Biochemist: The target is an Activator of Hsp90 ATPase homologue 1/2-like C-terminal domain-containing protein: MSHSANGSIERTAEGGLVRFDRLLAFSIEDVWAAITEPARLSDWWPPFTAEITVDLRVGGKLVFVWPDTDFPTFEFTITGLEVPRLLEHTHASPGAWMRWELESTPEGTRLLATYFIPNQNVEMAIERGDIVGLHHSLDRLEPALSGHPAPWDNDAFDEIRAGYAKVENA

The starting binder is a nanobody, numbered sequentially along its chain: EVQLQESGGGLVQAGGSLRLSCAASGSISFIDPMGWYRQAPGKQREVVAVIAFDGSAKYVDSVKGRFTISRDNAKNTVYLQMNSLKPEDTAVYYCNVRYFYDIDKQEWGKGTLVTVSS

Here is the predicted structure of the unmutated complex.
């Protein structure tokens, strides 16, 4: 049983900050490649197969396309970049953003993933799965780094969501 | 437990316009796409347009340039502006939400009839 800890949630006047702190037994170069290269991203981040493109520069786009589906294209703008330790980009909602911070350690890499949700309902983001989805994707990152990508698992998703669900009405 | 309620259907002459609305009750994630589908008599329900939370949209070819999907995230409402209507656009139009993180689940409205006369 190696479920990673829930993201911490900090509420501010501007919105919610959700943070995941993960220790990965892989080099910073390997982890950086996994979060920036299209073929590597497709192994762990989207819940189902996407065509991904990355223009890795500030102002560049991170684009997810599902051509065989009814789903719309997701397009995120890179707003911060310091290779190989910092990637920041917009997300699905106006004002929302994600930040990926890597730090080399003697045992591998520390990944700090931050998801900012603007002054909107953080409880809705938890209930409807946005935070839970990111949590599940991050649990898939280590299998992807090892060369054995794990498929999206709806039972795992539901179990993770149960761990978050009580926040919505407090 | 999201519930979807469409409005704005009706009878219109070819070349006319209608605006459909779909109000959602309950929690819809800002990553969950919403959309409009239609079902003409004797045919399968088919996609018309889908929209992400950020306004990014995808249309079936037959409506491109004529229909515009939009959403008001504060009101949890999606719209379909239908211009230059043709008789072949006659159908029941259904609002839909798909759960991005649970792709086997979706919710449908009850539908609203659009009839385009010659």
């Amino acid at each position: 049983m190696s479920h990673s800890a829930n993201g911490s949630i900090e509420r501010t006047a501007e919105g919610g900050l959700v943070r995941f702190d993960r220790l990965l037994a892989f080099s910073i170069e390997d982890v950086w490649a996994a979060i920036t290269e299209p073929a590597r991203l497709s192994d762990w981040w989207p819940p189902f197969t996407a065509e991904i493109t990355v223009d890795l520069r500030v102002g560049g786009k991170l684009v997810f396309v599902w051509p065989d589906t009814d789903f719309p294209t997701f397009e995120f703008t890179i707003t911060g970049l310091e290779v190989p330790r910092l990637l920041e980009h917009t997300h699905a909602s106006p004002g929302a953003w994600m930040r990926w911070e890597l730090e080399s350690t003697p045992e591998g890499t520390r990944l700090l993933a931050t998801y900012f949700i603007p002054n909107q309902n953080v409880e809705m983001a938890i209930e409807r799965g946005d935070i839970v989805g990111l949590h599940h994707s991050l649990d898939r990152l280590e299998p992807a780094l090892s060369g054995h990508p794990a498929p999206w698992d709806n039972d795992a998703f539901d179990e993770i969501r149960a761990g978050y669900a009580k926040v919505e009405n407090a | 437990e999201v519930q979807l309620q469409e409005s704005g259907g009706g009878l219109v002459q070819a070349g006319g316009s209608l605006r459909l609305s779909c109000a959602a009750s309950g929690s819809i994630s800002f990553i969950d796409p919403m959309g409009w589908y239609r079902q003409a008599p004797g045919k399968q329900r088919e996609v018309v347009a889908v929209i992400a939370f950020d306004g990014s949209a995808k249309y079936v070819d037959s409506v491109k340039g004529r229909f515009t999907i939009s959403r008001d995230n504060a009101k949890n409402t999606v719209y379909l502006q239908m211009n230059s209507l043709k008789p072949e656009d006659t159908a029941v139009y259904y609002c839909n939400v798909r759960y991005f993180y649970d792709i086997d689940k979706q919710e449908w409205g009850k539908g609203t009839l659009v009839t385009v006369s010659s």

Where does it sit?

Structural biologist: Mostly on target loops, covering a hydrophobic patch of Pro47, Phe48, Trp66, Phe71 and Phe74, with Asp70, Arg128 and Asp130 at the edges. Nothing is measured in a lab; every structure and effect is a computed prediction.

Biochemist: Take that design as the baseline. Which way, if any, does Y99R in CDR3 move binding?

Structural biologist: It is predicted to stay put. Tyr99 packs and hydrogen-bonds with the target's Arg128, while arginine finds no steady partner. That contact seems dispensable, and the baseline stays.

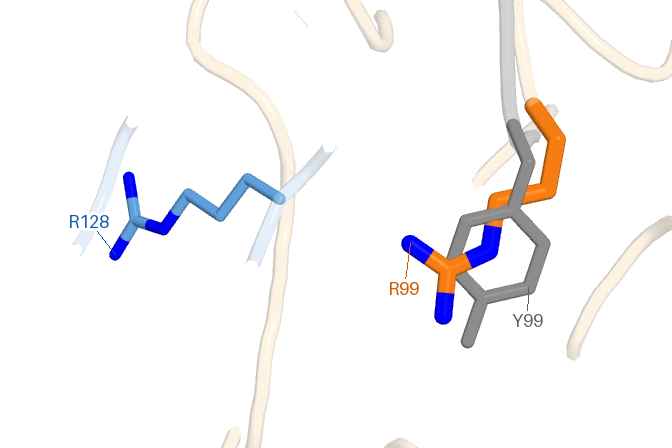
Y99R beside target Arg128, with the old side chain gray, the new one orange and the target blue. The close-ups each come from a single predicted structure, whose polar contacts are dashed; the text counts only contacts that most of the models share.

Biochemist: Does binding suffer with I28E in CDR1?

Structural biologist: Yes, it is predicted to. Ile28 only grazes the target's Met124 and Arg128, and glutamate only grazes Asn119. But the pose shifts, and the binder's Ser29 loses target Arg128 and Asp130. Isoleucine may help hold the loop in shape.

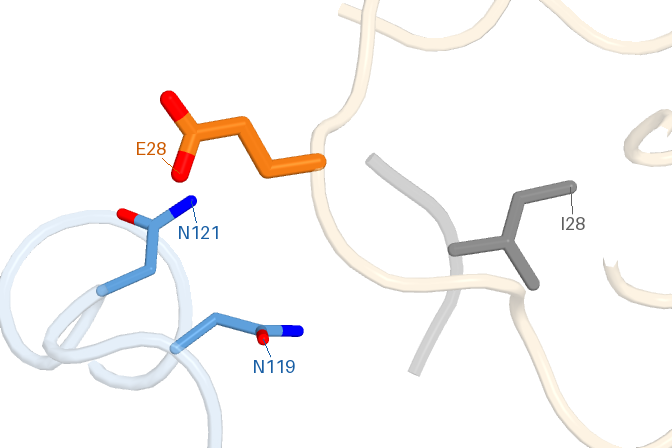
I28E near target Asn119 and Asn121, with the old binder laid onto the new pose.

Biochemist: Is the F30R mutant, also in CDR1, a stronger or weaker binder?

Structural biologist: Much weaker, by prediction. Phe30 lies against the target's Ala92, Ser93, Tyr115 and Ile117, and arginine keeps only Ser93. A flexible, charged chain is probably a poor match for that largely nonpolar surface.

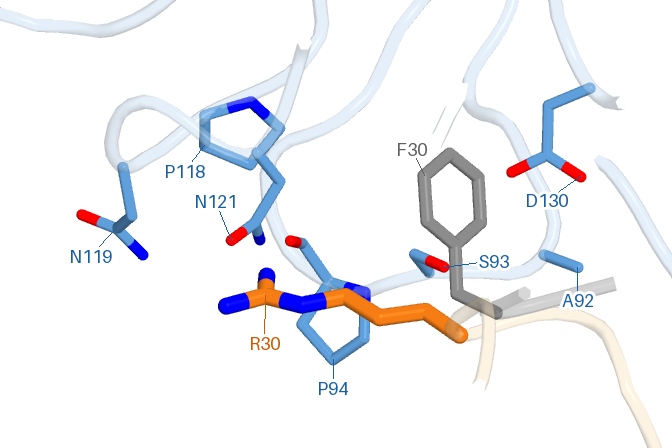
F30R with target Ala92, Ser93, Pro94 and nearby residues.

Biochemist: What is the effect of Y99D?

Structural biologist: None, as modelled. Aspartate gives up tyrosine's hold on target Arg128, forms no salt bridge in its place and just brushes Phe71. With either charge tolerated, this side chain appears to contribute little.

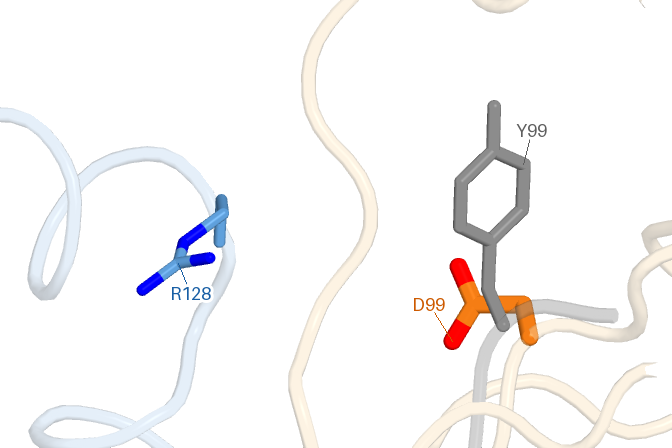
Y99D beside target Arg128.

Biochemist: Where does S56Y in CDR2 take binding?

Structural biologist: Nowhere, in the prediction. Ser56 skims the target's Pro72 and Thr73, and tyrosine rests properly on Thr73. Extra contact at this rim apparently earns little, so the baseline stands.

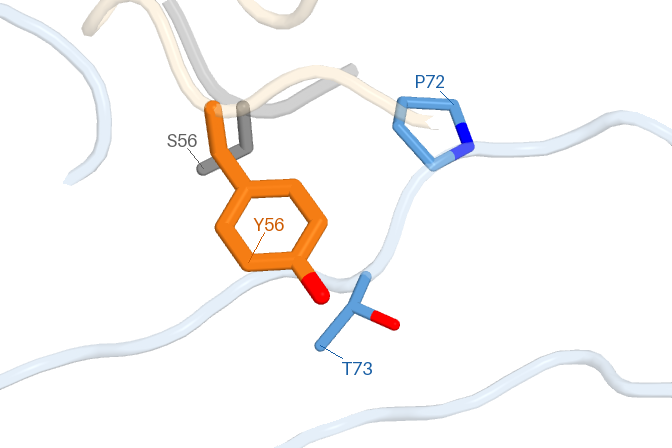
S56Y beside target Pro72 and Thr73.

Biochemist: Would A52L, in the same loop, hurt binding?

Structural biologist: No, predicted binding improves. Ala52 reaches only the target's Pro72, whereas leucine also reaches Phe74. Covering more hydrophobic surface probably outweighs losses elsewhere, including the salt bridge from binder Asp32 to target Arg128. This mutant becomes the baseline.

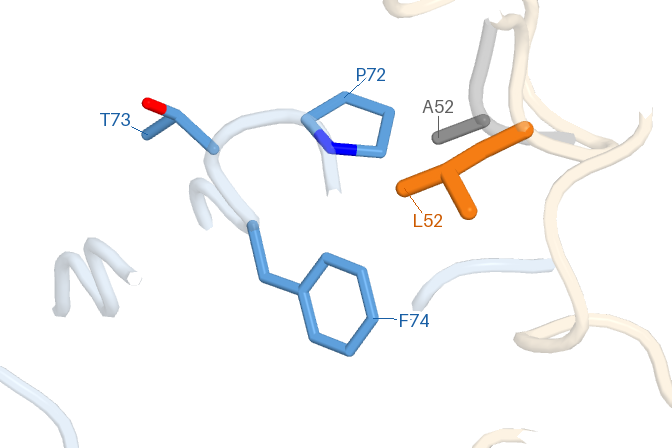
A52L with target Pro72, Thr73 and Phe74.

Biochemist: Add P33L in CDR1. Stronger or weaker?

Structural biologist: Stronger, as computed. Leucine keeps proline's contacts with target Phe71 and Pro72 and adds Asp70, while the binder's Leu52 now meets Phe71 too. The two leucines seem to enclose that loop better, even though binder Arg98 loses its salt bridge to Asp70. Both are carried forward.

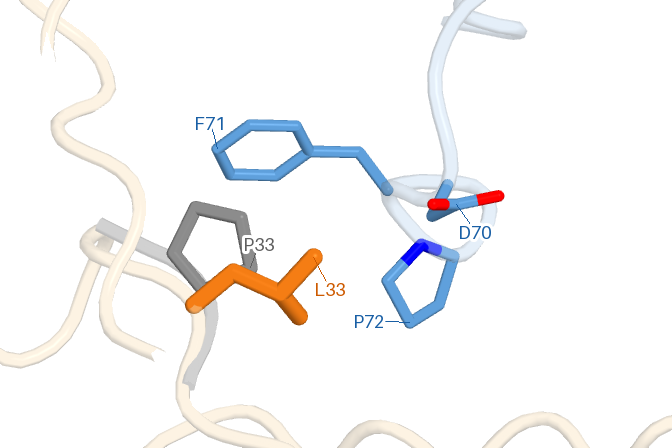
P33L against target Asp70, Phe71 and Pro72.

Biochemist: Sum up the effect of F100Y in CDR3.

Structural biologist: A steep predicted decline. Both rings touch the target's Pro47, Phe48, Trp66, Phe71 and Phe74, but the pose shifts and binder Ser27 and Ser29 lose contacts with Arg128. The added hydroxyl may be hard to accommodate in so nonpolar a pocket.

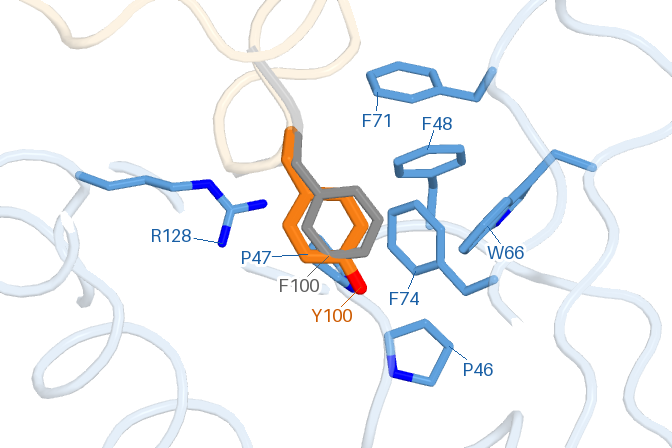
F100Y among target Pro47, Phe48, Trp66, Phe71, Phe74 and nearby residues.

Biochemist: In which direction does V50I in CDR2 send binding?

Structural biologist: Sharply downward, in the prediction. Val50 touches target Asp70 and Pro72, and isoleucine keeps only Asp70. The binder's Leu52 and Lys58 also lose their hold on Phe71, though Arg98 regains its salt bridge. One extra carbon may be enough to crowd this spot.

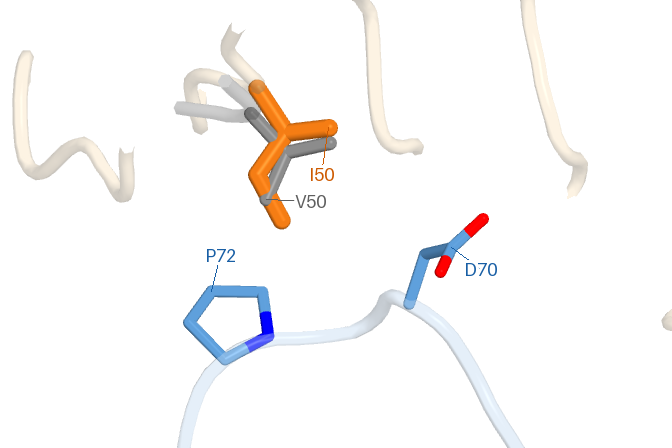
V50I beside target Asp70 and Pro72.

Biochemist: Does F100L cost any binding?

Structural biologist: Yes, a large loss is predicted. Leucine retains target Pro47, Phe48 and Phe71 but no longer reaches Trp66 or Phe74. Being hydrophobic seems insufficient here without the ring's breadth.

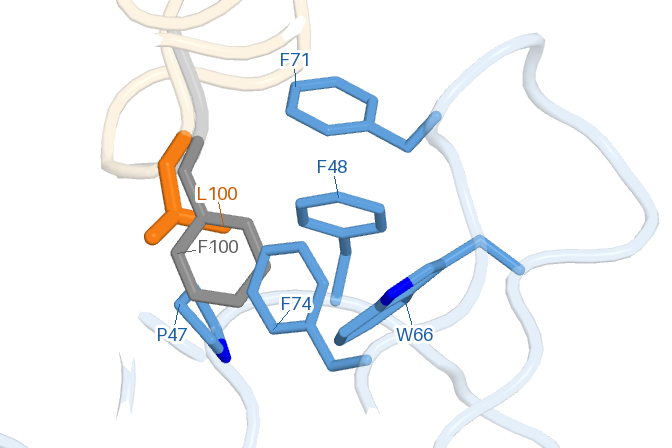
F100L with target Pro47, Phe48, Trp66, Phe71 and Phe74.

Biochemist: Do I28N and L52F together make a stronger or weaker binder?

Structural biologist: A far weaker one, as modelled. Asn28 loses isoleucine's light touch on target Met124 and Arg128, while Phe52 meets Phe71, Pro72 and Phe74 just as leucine does. The pose shifts, but with both changes present, neither can be singled out.

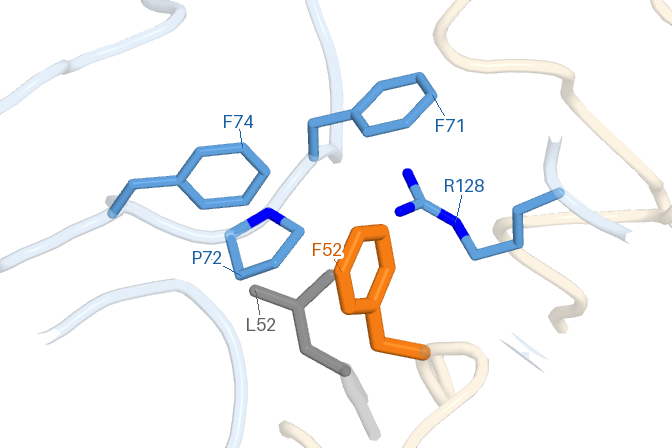
L52F with target Phe71, Pro72, Phe74 and Arg128.

Biochemist: A verdict on I103W in CDR3?

Structural biologist: Decline, by prediction. Tryptophan keeps isoleucine's contacts with target Phe48 and Phe71 and adds Thr69, but the pose shifts and CDR1 rearranges around target Arg128. The bulky ring may fit only by displacing the binder.

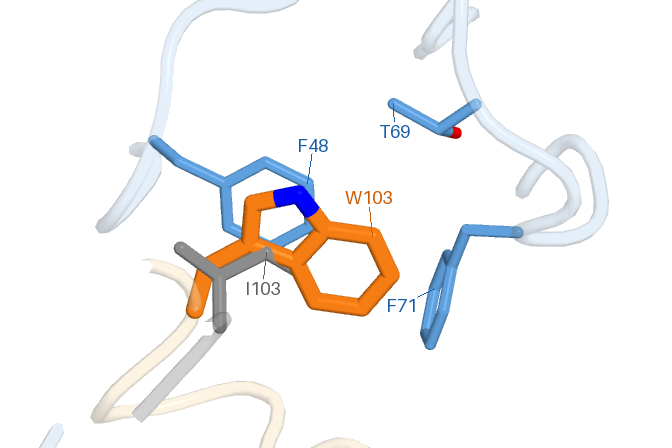
I103W with target Phe48, Thr69 and Phe71.

Biochemist: How does F100M move binding?

Structural biologist: Downward, as computed. Methionine touches the same target residues as phenylalanine, so its partners alone don't explain the drop. A flexible chain may fill the pocket less snugly than a rigid ring. The baseline keeps Phe100.

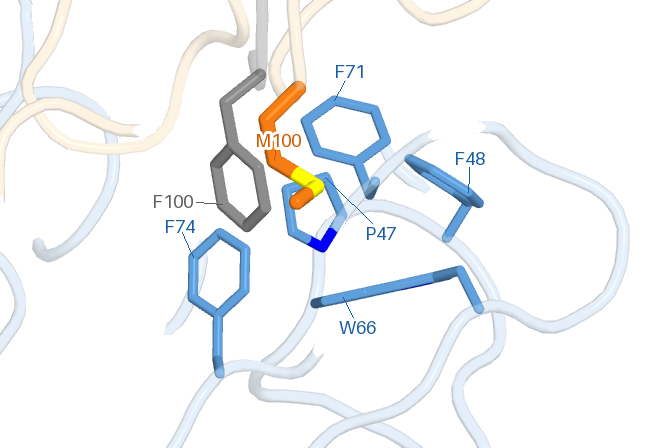
F100M with target Pro47, Phe48, Trp66, Phe71 and Phe74.

Biochemist: Would binding suffer from pairing I31V in CDR1 with F53G in CDR2?

Structural biologist: No, it is expected to improve. Valine keeps isoleucine's contact with target Phe74. Glycine gives up Phe53's packing on target Asn121 and Met124 and hardly touches Pro94. Meanwhile the binder's Phe30 gains Pro94, and Tyr101 gains Gly129 and Asp130. Less bulk may let these neighbours settle, though neither change can take the credit alone. The pair joins the baseline.

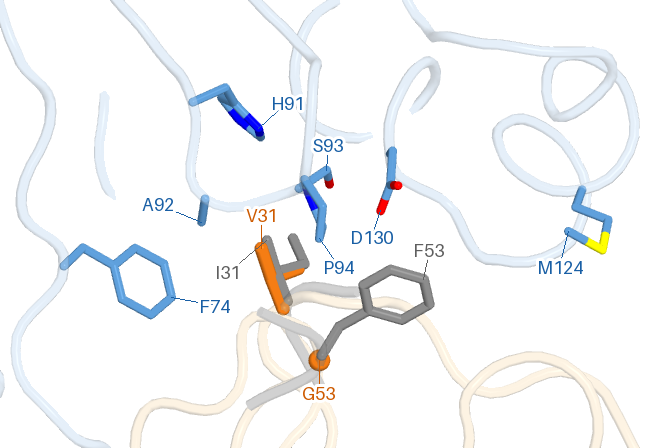
I31V and F53G with target Phe74, Pro94, Met124, Asp130 and nearby residues.

Biochemist: And is F30K stronger or weaker than that?

Structural biologist: Predicted to be much weaker. Phe30 now rests on target Ser93 and Pro94, and lysine leaves both for Glu127. The binder's Val31 loses Phe74, and Ser29 its hydrogen bond to Asp130. As with arginine, a positive chain seems unable to replace the ring's packing.

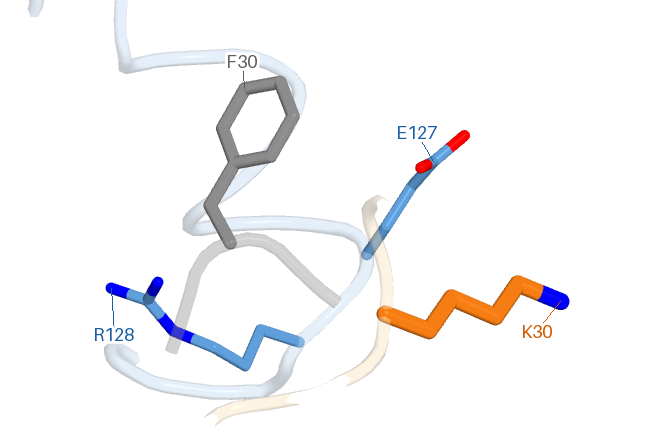
F30K near target Glu127 and Arg128, with the old binder laid onto the new pose.

Biochemist: Briefly, what does F100L do on this baseline?

Structural biologist: It brings a predicted decline. Here leucine reaches all of phenylalanine's partners, including target Trp66 and Phe74, although binder Tyr101 loses Gly129 and Asp102 loses its hydrogen bond to Asn154. That suggests the shape of the fit matters beyond which residues touch.

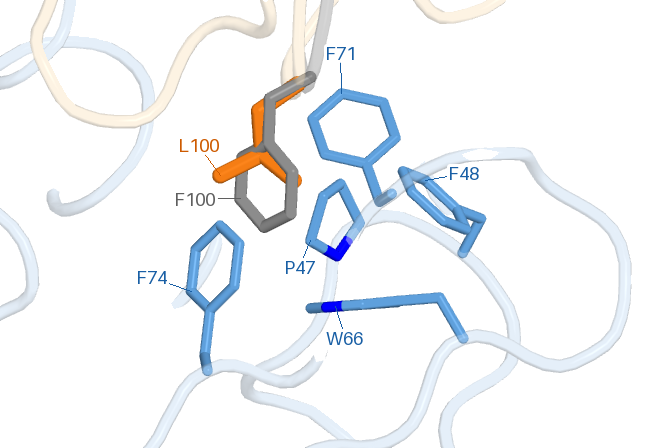
F100L in the pocket of target Pro47, Phe48, Trp66, Phe71 and Phe74.

Biochemist: Which way does binding go with I103T?

Structural biologist: Neither way, as modelled. Threonine keeps target Phe48, trades Phe71 for Pro47 and hydrogen-bonds to Asn154, while the binder's Asp102 loses its own bond to Asn154. Gains and losses seem to cancel, and Ile103 stays.

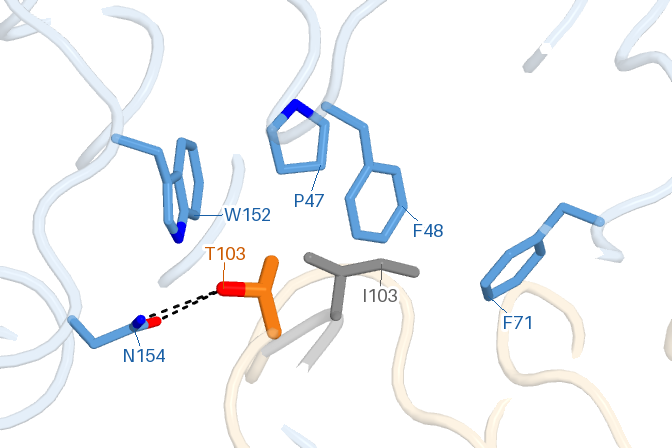
I103T with target Pro47, Phe48, Phe71, Trp152 and Asn154.

Biochemist: So which design comes out best?

Structural biologist: The one carrying A52L, P33L, I31V and F53G. It is predicted to bind far better than the start, with a confidently modelled interface. Its sequence is: EVQLQESGGGLVQAGGSLRLSCAASGSISFVDLMGWYRQAPGKQREVVAVILGDGSAKYVDSVKGRFTISRDNAKNTVYLQMNSLKPEDTAVYYCNVRYFYDIDKQEWGKGTLVTVSS

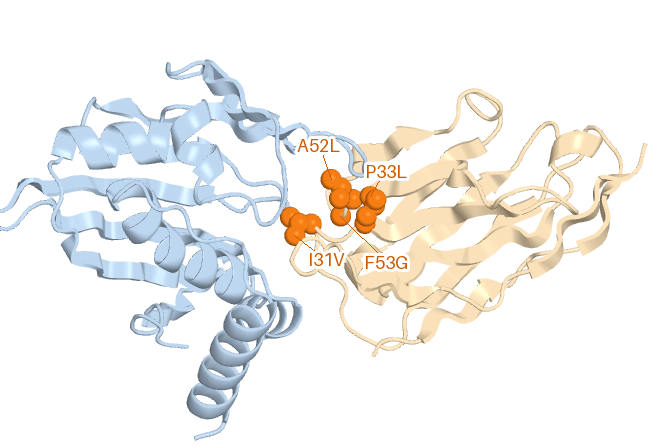
The whole final complex, with the target pale blue, the binder pale orange and the side chains that differ from the start as orange spheres.

Biochemist: What does this target want from a binder?

Structural biologist: The predictions favor closely fitted hydrophobic packing. They want phenylalanine at binder position 100, in the pocket of target Pro47, Phe48, Trp66, Phe71 and Phe74, and at position 30, against Ser93 and Pro94. Leucines at 33 and 52 and valine at 50 suit the target's stretch from Asp70 to Phe74, and smaller residues at 31 and 53 are favored as a pair. Binder Tyr101 contacts target Trp152 and Phe157, and Ser27 and Ser29 make hydrogen bonds at the edge, though those residues are never varied.

Positions 56 and 99 look tolerant, and 103 accepts isoleucine or threonine. The predictions argue against positive charge at 30, glutamate at 28, extra bulk at 50 or 103, and replacing Phe100 with tyrosine, leucine or methionine.